Scientist: How does an antibody grip a surface that mixes charged side chains with nonpolar patches? Ours is a DUF4911 domain-containing protein from a Deltaproteobacteria bacterium.

Target: MRETVTVHVRIPRREIAYFNFLLESYEGLASVSTLDPKEGVLELQVPPELMGELEAFLSGLREEIPLELLEVEPPQAP

Starting Fv: VH: QVQLQESGAEVMKPGASVKISCKATGYTVTKYTTEWMKQRPGGGLEYIGEIDASFGRIYYNEKFKGKATFTADTSSNTAYMQLSSLTSEDSAVYYCARGLLTIEYWGQGTTLTVSS VL: DIELTQSPATLSVTPGDSVSLSCRASQSVGVLLHWYQQKSHEPPRLLIKYVSQLQSGIPSRFSGSGSGTDFTLSINSVETEDFGMYFCGQGNSLPFTFGGGTKLEIK

Predicted complex (target, then binder):
């Protein structure tokens, strides 16, 4: 059973801790993994029903820091 | 109150070039992706591509490589699309839009007519 | 490119009828399927994002369902303001693509 959509973003590496801190305050929105700490590439796993909320989170954060959307993948089996 | 204001309708001759503007209000053009779409009379929508001015990243649909060129001017908060070597096949309404994960807010459209 | 096939091409109804519009993708787009409305002489308007999430300001008579390759836009009790063109669009793969549209017209 597929449970998440994968989203990759790139942010300044100095902002990774801030990003993780903010995301954790939105309980259950997405999990995050750092794919490339030098390049600031993060992998987000978000429940499909929360894609709109994730979009709002990313849009809001993009007002504060540079944030590049790299790719979005459809749900797939864990 | 996000709004995208496109430049006015254009009538052009074959072989010419045209530059369509898309002025953003209610947000900063470098904070979002600007998408461009083409709609021919009676036809569906075609995605031309997008520009992320913050990172200088540009994507062109292969169908439009060499035809369309995207730029952005941060001082005027305006994105641009230039169409070159115009033919009658380029006659359409052209939309700019703002998105991040979805194409959400659309400009009013710019009608381009290419005729001899 | 992912092809989106919409059916029917035209749907003629009387105000008050309930209708369903179909969008089928040539390969899975997961939940990255969106619906747009376009009235005559207007730009498209986003109605529903991510299959089923109503955009702010869109009446609750609109709803969406589906996943993978098969998607449906439903309008419960069509109103006169709903007549126009409806497009699906996918955000799974570049280039983004749109369906050919369904025209909803008064019978």
């Amino acid at each position: 059973m597929r449970e998440t959509v994968t989203v990759h973003v790139r942010i300044p590496r100095r902002e990774i801790a801030y990003f993780n801190f903010l995301l954790e305050s939105y309980e259950g929105l997405a999990s995050v993994s750092t794919l490339d700490p030098k390049e600031g590439v993060l992998e987000l796993q978000v429940p499909p029903e929360l894609m709109g909320e994730l979009e709002a989170f990313l849009s809001g954060l993009r007002e504060e820091i540079p944030l590049e959307l790299l790719e979005v993948e459809p749900p797939q089996a864990p | 109150q996000v709004q995208l204001q496109e430049s006015g309708a254009e009538v052009m001759k074959p072989g010419a070039s045209v530059k369509i503007s898309c002025k953003a209000t209610g947000y900063t053009v470098t904070k979002y992706t600007t998408e461009w779409m083409k709609q021919r009379p009676g036809g569906g929508l075609e995605y031309i591509g997008e520009i992320d001015a913050s990172f200088g990243r540009i994507y062109y649909n292969e169908k439009f490589k060499g035809k369309a060129t995207f730029t952005a001017d941060t001082s005027s908060n305006t994105a641009y699309m230039q169409l070159s070597s115009l033919t009658s096949e380029d006659s359409a309404v052209y939309y700019c839009a703002r998105g991040l994960l979805t194409i959400e807010y659309w400009g009013q459209g710019t009608t381009l007519t290419v005729s001899s | 490119d992912i092809e989106l096939t919409q059916s029917p091409a035209t749907l003629s109804v009387t105000p008050g009828d309930s209708v369903s519009l179909s969008c089928r993708a040539s390969q899975s787009v997961g939940v990255l399927l969106h619906w747009y409305q376009q009235k005559s002489h207007e730009p498209p308007r986003l109605l529903i994002k991510y299959v089923s999430q109503l955009q702010s300001g869109i009446p609750s008579r609109f709803s969406g369902s589906g996943s993978g390759t098969d998607f449906t836009l439903s309008i419960n009790s069509v109103e006169t303001e709903d007549f126009g063109m409806y497009f699906c669009g996918q955000g799974n793969s570049l280039p983004f693509t749109f369906g050919g549209g369904t025209k909803l017209e008064i019978k």

Colleague: By pairing charges and hydrogen bonds while covering the nonpolar parts. Structures and binding effects here are all computed, not measured. Numbering is sequential along each chain; antibody residues carry VH or VL, and the rest are the target's.

Scientist: What does VH K31N+L101Y with VL Y50R do?

Colleague: It is predicted to be deleterious. Originally, VH Lys31 hydrogen-bonds to Arg62 through its backbone, while VH Leu101 and VL Tyr50 both engage the helical Glu55. The variant has no reliable pose, so the cause is unclear.

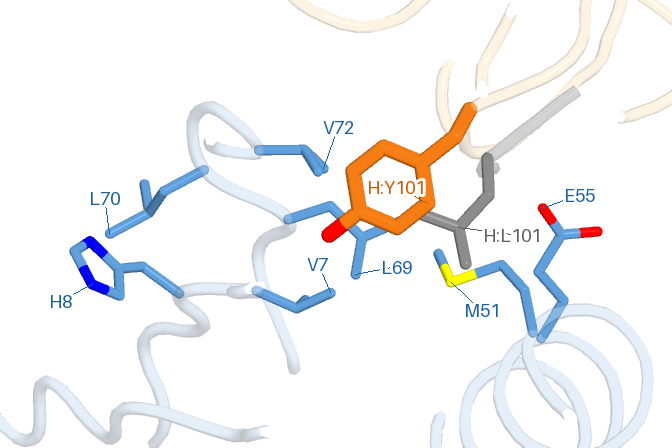
VH L101Y near target Glu55 and Leu69, with the old side chain gray, the new orange and target residues blue. The close-ups each come from a single predicted structure, whose polar contacts are dashed; a bond that most other predictions lack is treated as absent in the text.

Scientist: And VH F55D with VL G30W?

Colleague: That scores below the incumbent, still the starting design. VL Gly30 only grazes Pro74, but VH Phe55, in CDR-H2, lies against Pro66, Leu67 and Glu68. No dependable pose emerges; plausibly, aspartate sacrifices that packing and repels Glu68.

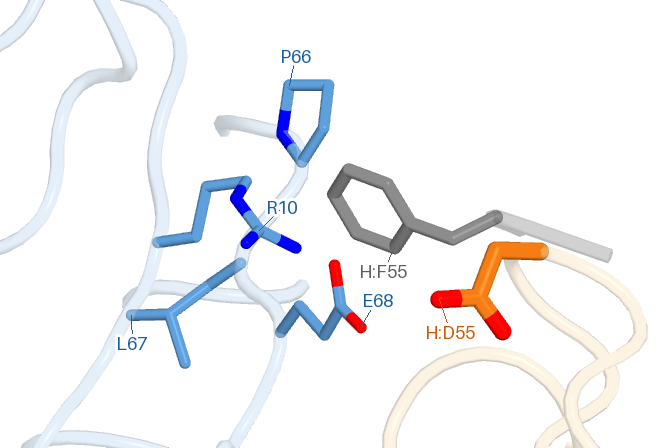
VH F55D near target Pro66, Leu67 and Glu68.

Scientist: What about VH Y32K+R57L?

Colleague: It is inferior by the score, and its placement is uncertain. VH Tyr32 makes little contact, whereas VH Arg57 forms a salt bridge with Glu68 on a strand. Leucine cannot, which may contribute.

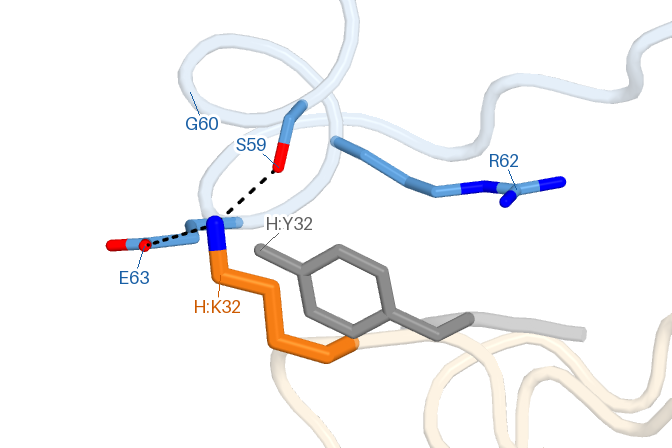
VH Y32K near target Ser59, Arg62 and Glu63.

Scientist: VH Y32R with VL L32V?

Colleague: Predicted to be neutral. The antibody sits differently: VH Arg32 finds no steady partner, and VL Val32 touches Leu69, where leucine touched Val72. The incumbent stays.

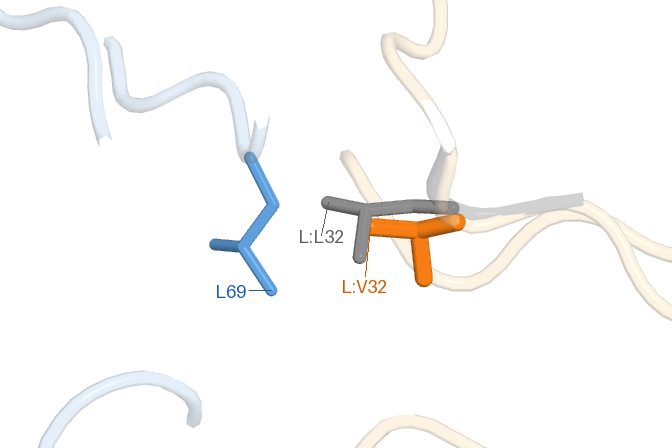
VL L32V near target Leu69, with the old binder overlaid on the new pose.

Scientist: How does VH K31H+S54W fare?

Colleague: It scores about level. VH His31 keeps the backbone bond to Arg62 and adds packing there, and VH Trp54 reaches Pro66. However, VH Asp52 now lies near the like-charged Glu68, perhaps offsetting those gains. Neither substitution is kept.

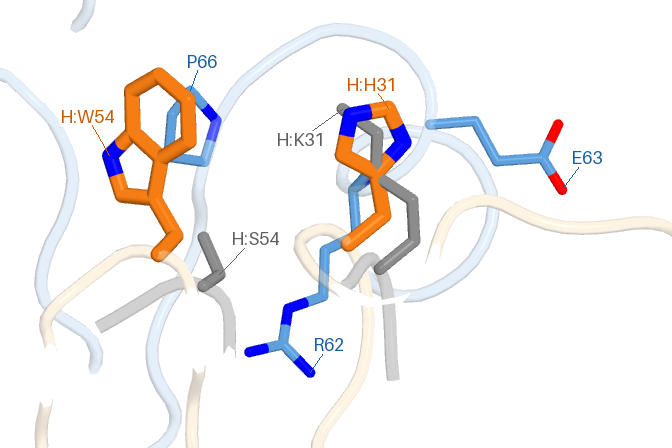
VH K31H+S54W near target Arg62, Glu63 and Pro66.

Scientist: And VH S54Q with VL S93R?

Colleague: This pair is predicted to be beneficial and becomes the incumbent. VH Ser54 hardly reached Arg62; the longer glutamine hydrogen-bonds to the backbone of Arg62 and Leu67. VL Arg93 has no steady contact here, so glutamine is the likelier contributor, though it is not isolated.

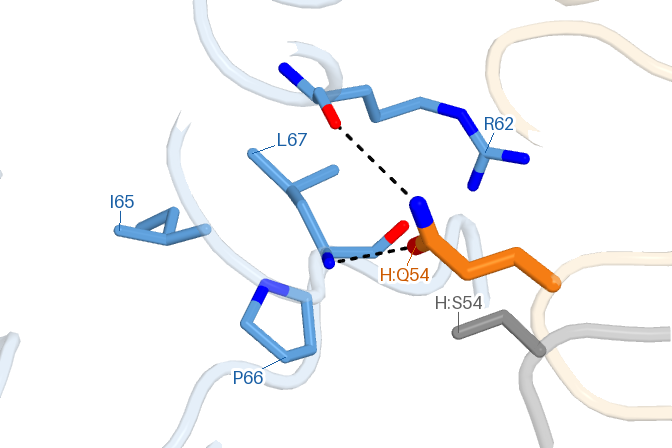
VH S54Q near target Arg62 and Leu67.

Scientist: What follows from VH D52N with VL Q53H?

Colleague: It scores far below the incumbent, with no trustworthy pose. VH Asp52 forms a salt bridge with Arg62, which uncharged asparagine cannot preserve. VL Gln53 hydrogen-bonds to the backbone of Pro48, Glu49 and Gly52, and histidine may fit there poorly. Either could matter.

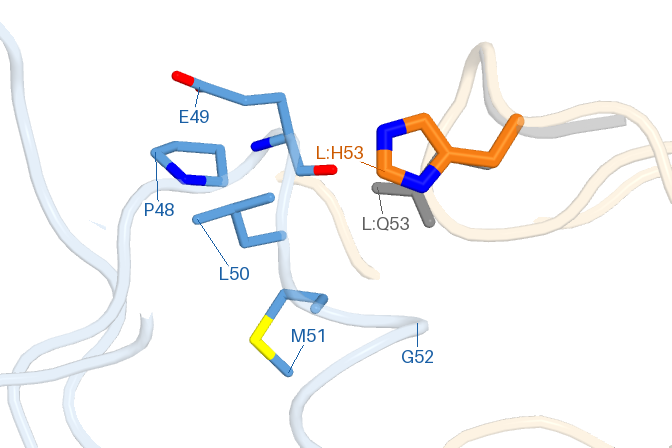
VL Q53H near target Pro48, Glu49 and Gly52, with the variant overlaid on the earlier pose.

Scientist: VH K31N+G56D?

Colleague: Superior by the score, so both carry forward. VH Asn31 keeps lysine's backbone bond to Arg62 and its packing on Glu63, while VH Asp56, like glycine, has no steady partner. The contacts don't explain the gain.

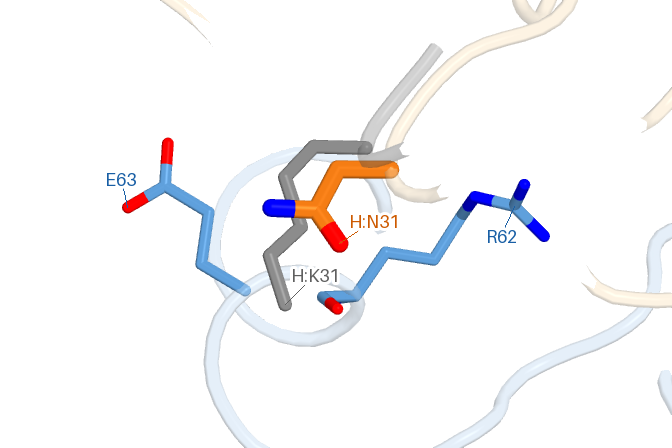
VH K31N near target Arg62 and Glu63.

Scientist: What does the trial of VH Q54F+T102S show?

Colleague: It is predicted to be strongly deleterious. VH Phe54 rests on Pro66 but gives up glutamine's bond to the Leu67 backbone, and VH Thr30 loses its bond to Arg62. VH Ser102 preserves threonine's bonds to Glu55, so suspicion falls on phenylalanine.

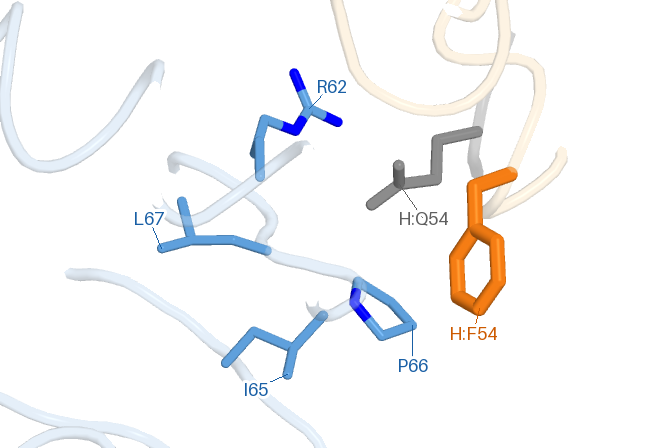
VH Q54F near target Arg62, Pro66 and Leu67.

Scientist: And VH T30K+T33F+T102S with VL N92L?

Colleague: The set scores above the incumbent and replaces it. VH Phe33 covers Leu69, where threonine had no steady contact, and VL Leu92, in CDR-L3, adds Val72 to asparagine's Pro74 contact. VH Ser102 still holds Glu55, though VH Lys30 loosens from Arg62. Extra nonpolar burial is a plausible explanation, but credit belongs to the group.

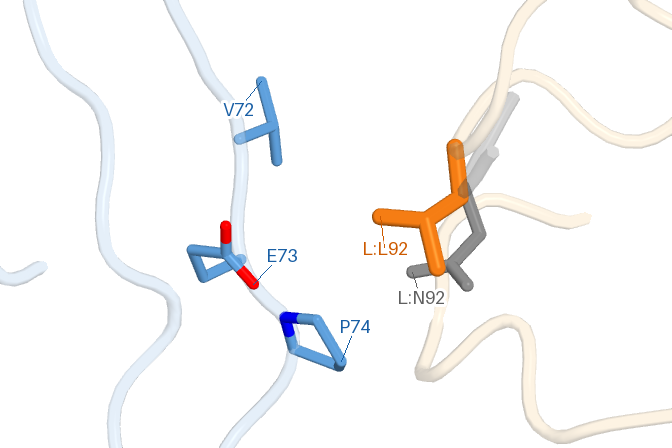
VL N92L near target Val72, Glu73 and Pro74.

Scientist: How about VH F33W+F55Y with VL Y50R?

Colleague: That is far inferior by the score, and no firm pose results. The original rings cover Leu69, the Pro66 loop and Met51, respectively. Enlarging the VH rings and replacing the VL ring with a charge may spoil that fit.

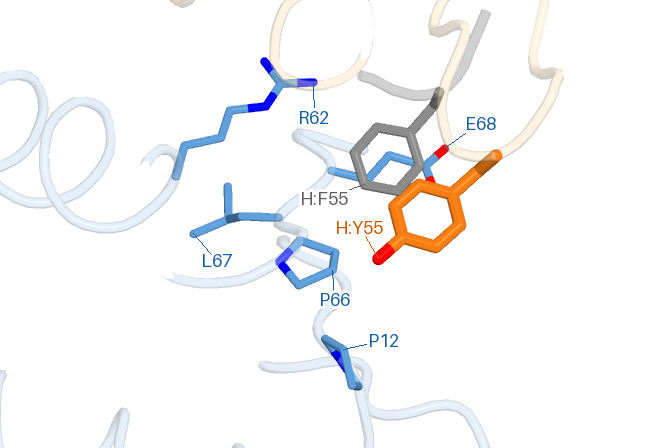
VH F55Y near target Pro66, Leu67 and Glu68.

Scientist: VH R57N+L100A+L101Q with VL G30F?

Colleague: It scores far below the incumbent. In CDR-H3, VH Leu100 and VH Leu101 together cover Glu55, Leu58, Ser59, Arg62 and Leu69. Alanine is shorter and glutamine polar, while VH Asn57 lacks the charge to pair with Glu68. With the pose unresolved, these explanations are tentative.

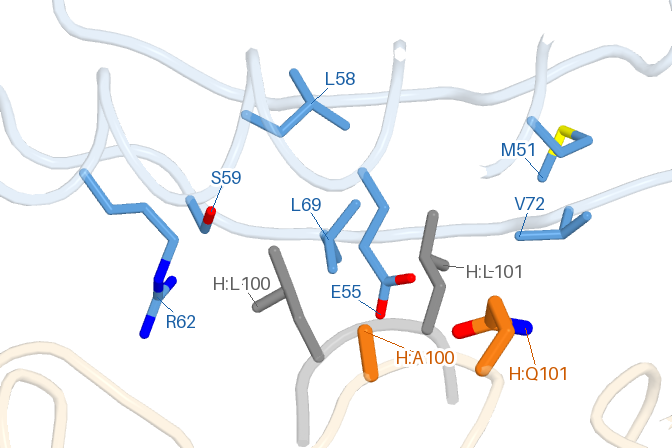
VH L100A+L101Q near target Glu55, Leu58 and Leu69, with the variant overlaid on the earlier pose.

Scientist: What happens with VH N31D and VL G30E?

Colleague: The prediction is deleterious. VH Asp31 retains the backbone bond to Arg62 but puts negative charge beside Glu63, and VL Glu30 does likewise beside Glu3. VL Leu92 also loses Val72. Repulsion probably outweighs the new contacts, including VL Glu30 against Pro75.

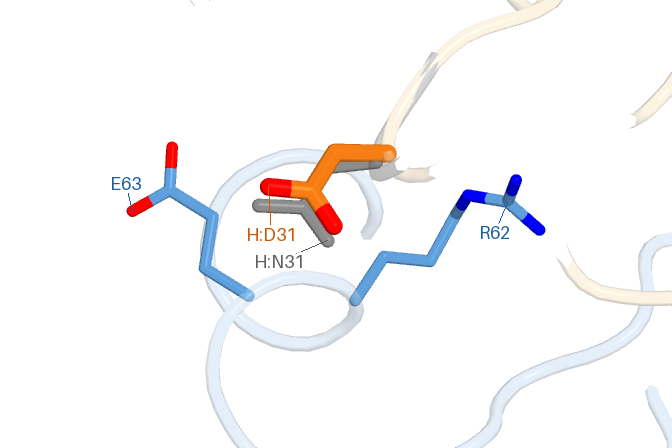
VH N31D near target Arg62 and Glu63.

Scientist: And VH N31H+R57K with VL R93K?

Colleague: This is superior by the score, making it the incumbent. VH His31 adds packing against Arg62. VH Lys57 keeps the Glu68 salt bridge without arginine's proximity to the like-charged Arg10. These changes may compensate for VL Lys93 dropping the bonds that arginine had by now formed with Val72 and Glu73.

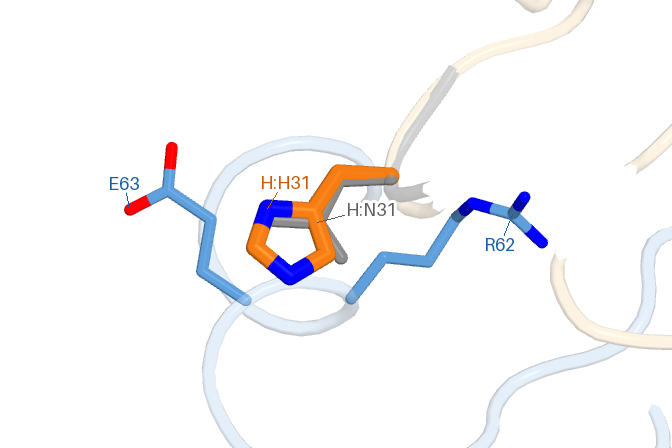
VH N31H near target Arg62 and Glu63.

Scientist: VH F33N+I58T+S102T with VL K93R?

Colleague: Predicted to be neutral, and not adopted. VH Asn33 gives up Leu69 and VL Lys49 loses its Glu55 salt bridge, while VL Arg93 bonds to the Val72 backbone, perhaps compensating. VH Thr58 has no steady contact, and VH Thr102 holds Glu55 as serine does.

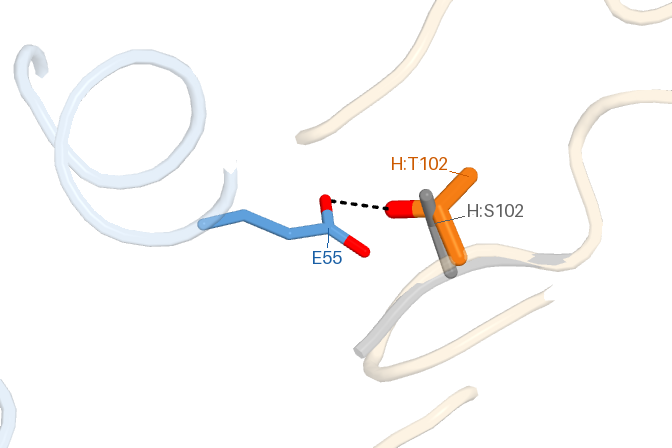
VH S102T near target Glu55.

Scientist: What about VH D52G with VL Y50F?

Colleague: The predicted effect is strongly deleterious. VH Gly52 abandons the Arg62 salt bridge, and VH His31 and VH Gln54 lose contacts with that arginine too. VL Phe50 keeps tyrosine's packing but lacks the hydroxyl that bonds to Glu55. Both polar links may matter; this trial cannot separate them.

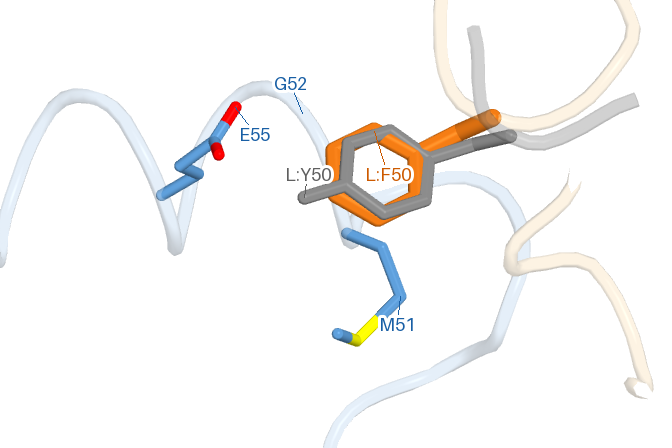
VL Y50F near target Met51, Gly52 and Glu55.

Scientist: And VH H31N with VL G30S?

Colleague: It scores about the same, leaving the incumbent in place. VH Asn31 keeps the backbone bond to Arg62 but loses histidine's packing there, while VL Ser30 settles against Pro74. The differences may be minor or may cancel.

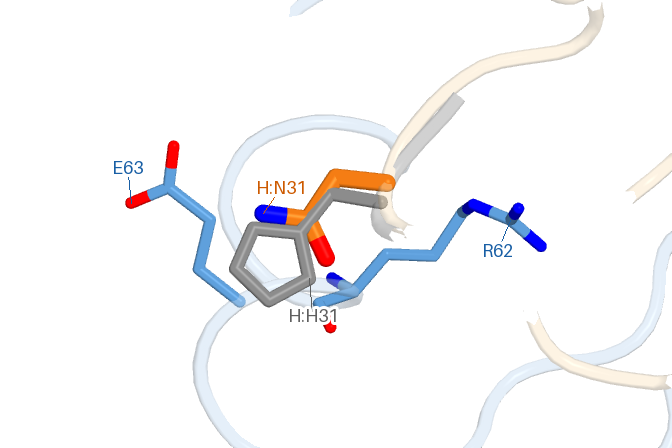
VH H31N near target Arg62 and Glu63.

Scientist: How does VH F55W with VL V31K+L32W compare?

Colleague: It is far inferior by the score, with no credible placement. VH Phe55 fits against the Pro66 loop, and in CDR-L1, VL Val31 and VL Leu32 touch Pro48 and Val72. Bulkier or charged replacements may crowd these nonpolar contacts.

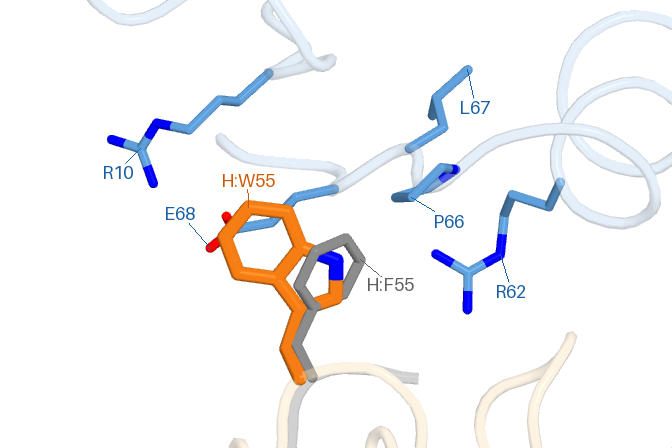
VH F55W near target Pro66, Leu67 and Glu68, with the variant overlaid on the earlier pose.

Scientist: Which design is best overall?

Colleague: The one carrying VH T30K+K31H+T33F+S54Q+G56D+R57K+T102S and VL N92L+S93K. It scores far above the start, and its predicted interface is moderately confident.

Final Fv: VH: QVQLQESGAEVMKPGASVKISCKATGYTVKHYFTEWMKQRPGGGLEYIGEIDAQFDKIYYNEKFKGKATFTADTSSNTAYMQLSSLTSEDSAVYYCARGLLSIEYWGQGTTLTVSS VL: DIELTQSPATLSVTPGDSVSLSCRASQSVGVLLHWYQQKSHEPPRLLIKYVSQLQSGIPSRFSGSGSGTDFTLSINSVETEDFGMYFCGQGLKLPFTFGGGTKLEIK

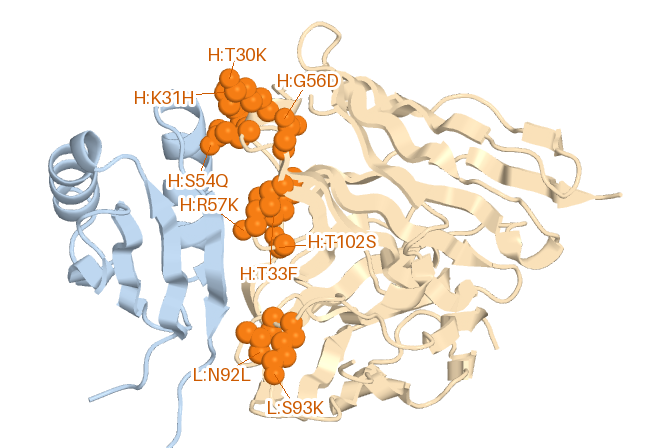
The final complex, with the target pale blue, the binder pale orange and side chains differing from the start as orange spheres.

Scientist: So what does this target want from a binder?

Colleague: The predictions favor matched polar partners amid nonpolar packing. Arg62 takes an aspartate at VH 52, with glutamine at VH 54 bonding to the nearby backbone and histidine or asparagine at VH 31. Glu68 takes a positive side chain at VH 57. Glu55 takes serine or threonine at VH 102, tyrosine at VL 50 and the framework lysine at VL 49.

For packing, they favor phenylalanine at VH 55 against the Pro66 loop, leucines at VH 100 and 101 over Leu58 and Leu69, and modest aliphatic side chains at VL 31, 32 and 92 against Pro48, Val72 and Pro74. Phenylalanine at VH 33 adds coverage but appears dispensable.

They disfavor removing the salt bridges to Arg62 or Glu68, placing acids beside target glutamates, and putting bulkier rings at VH 55 or arginine at VL 50. Because substitutions come in groups, each individual preference remains an inference.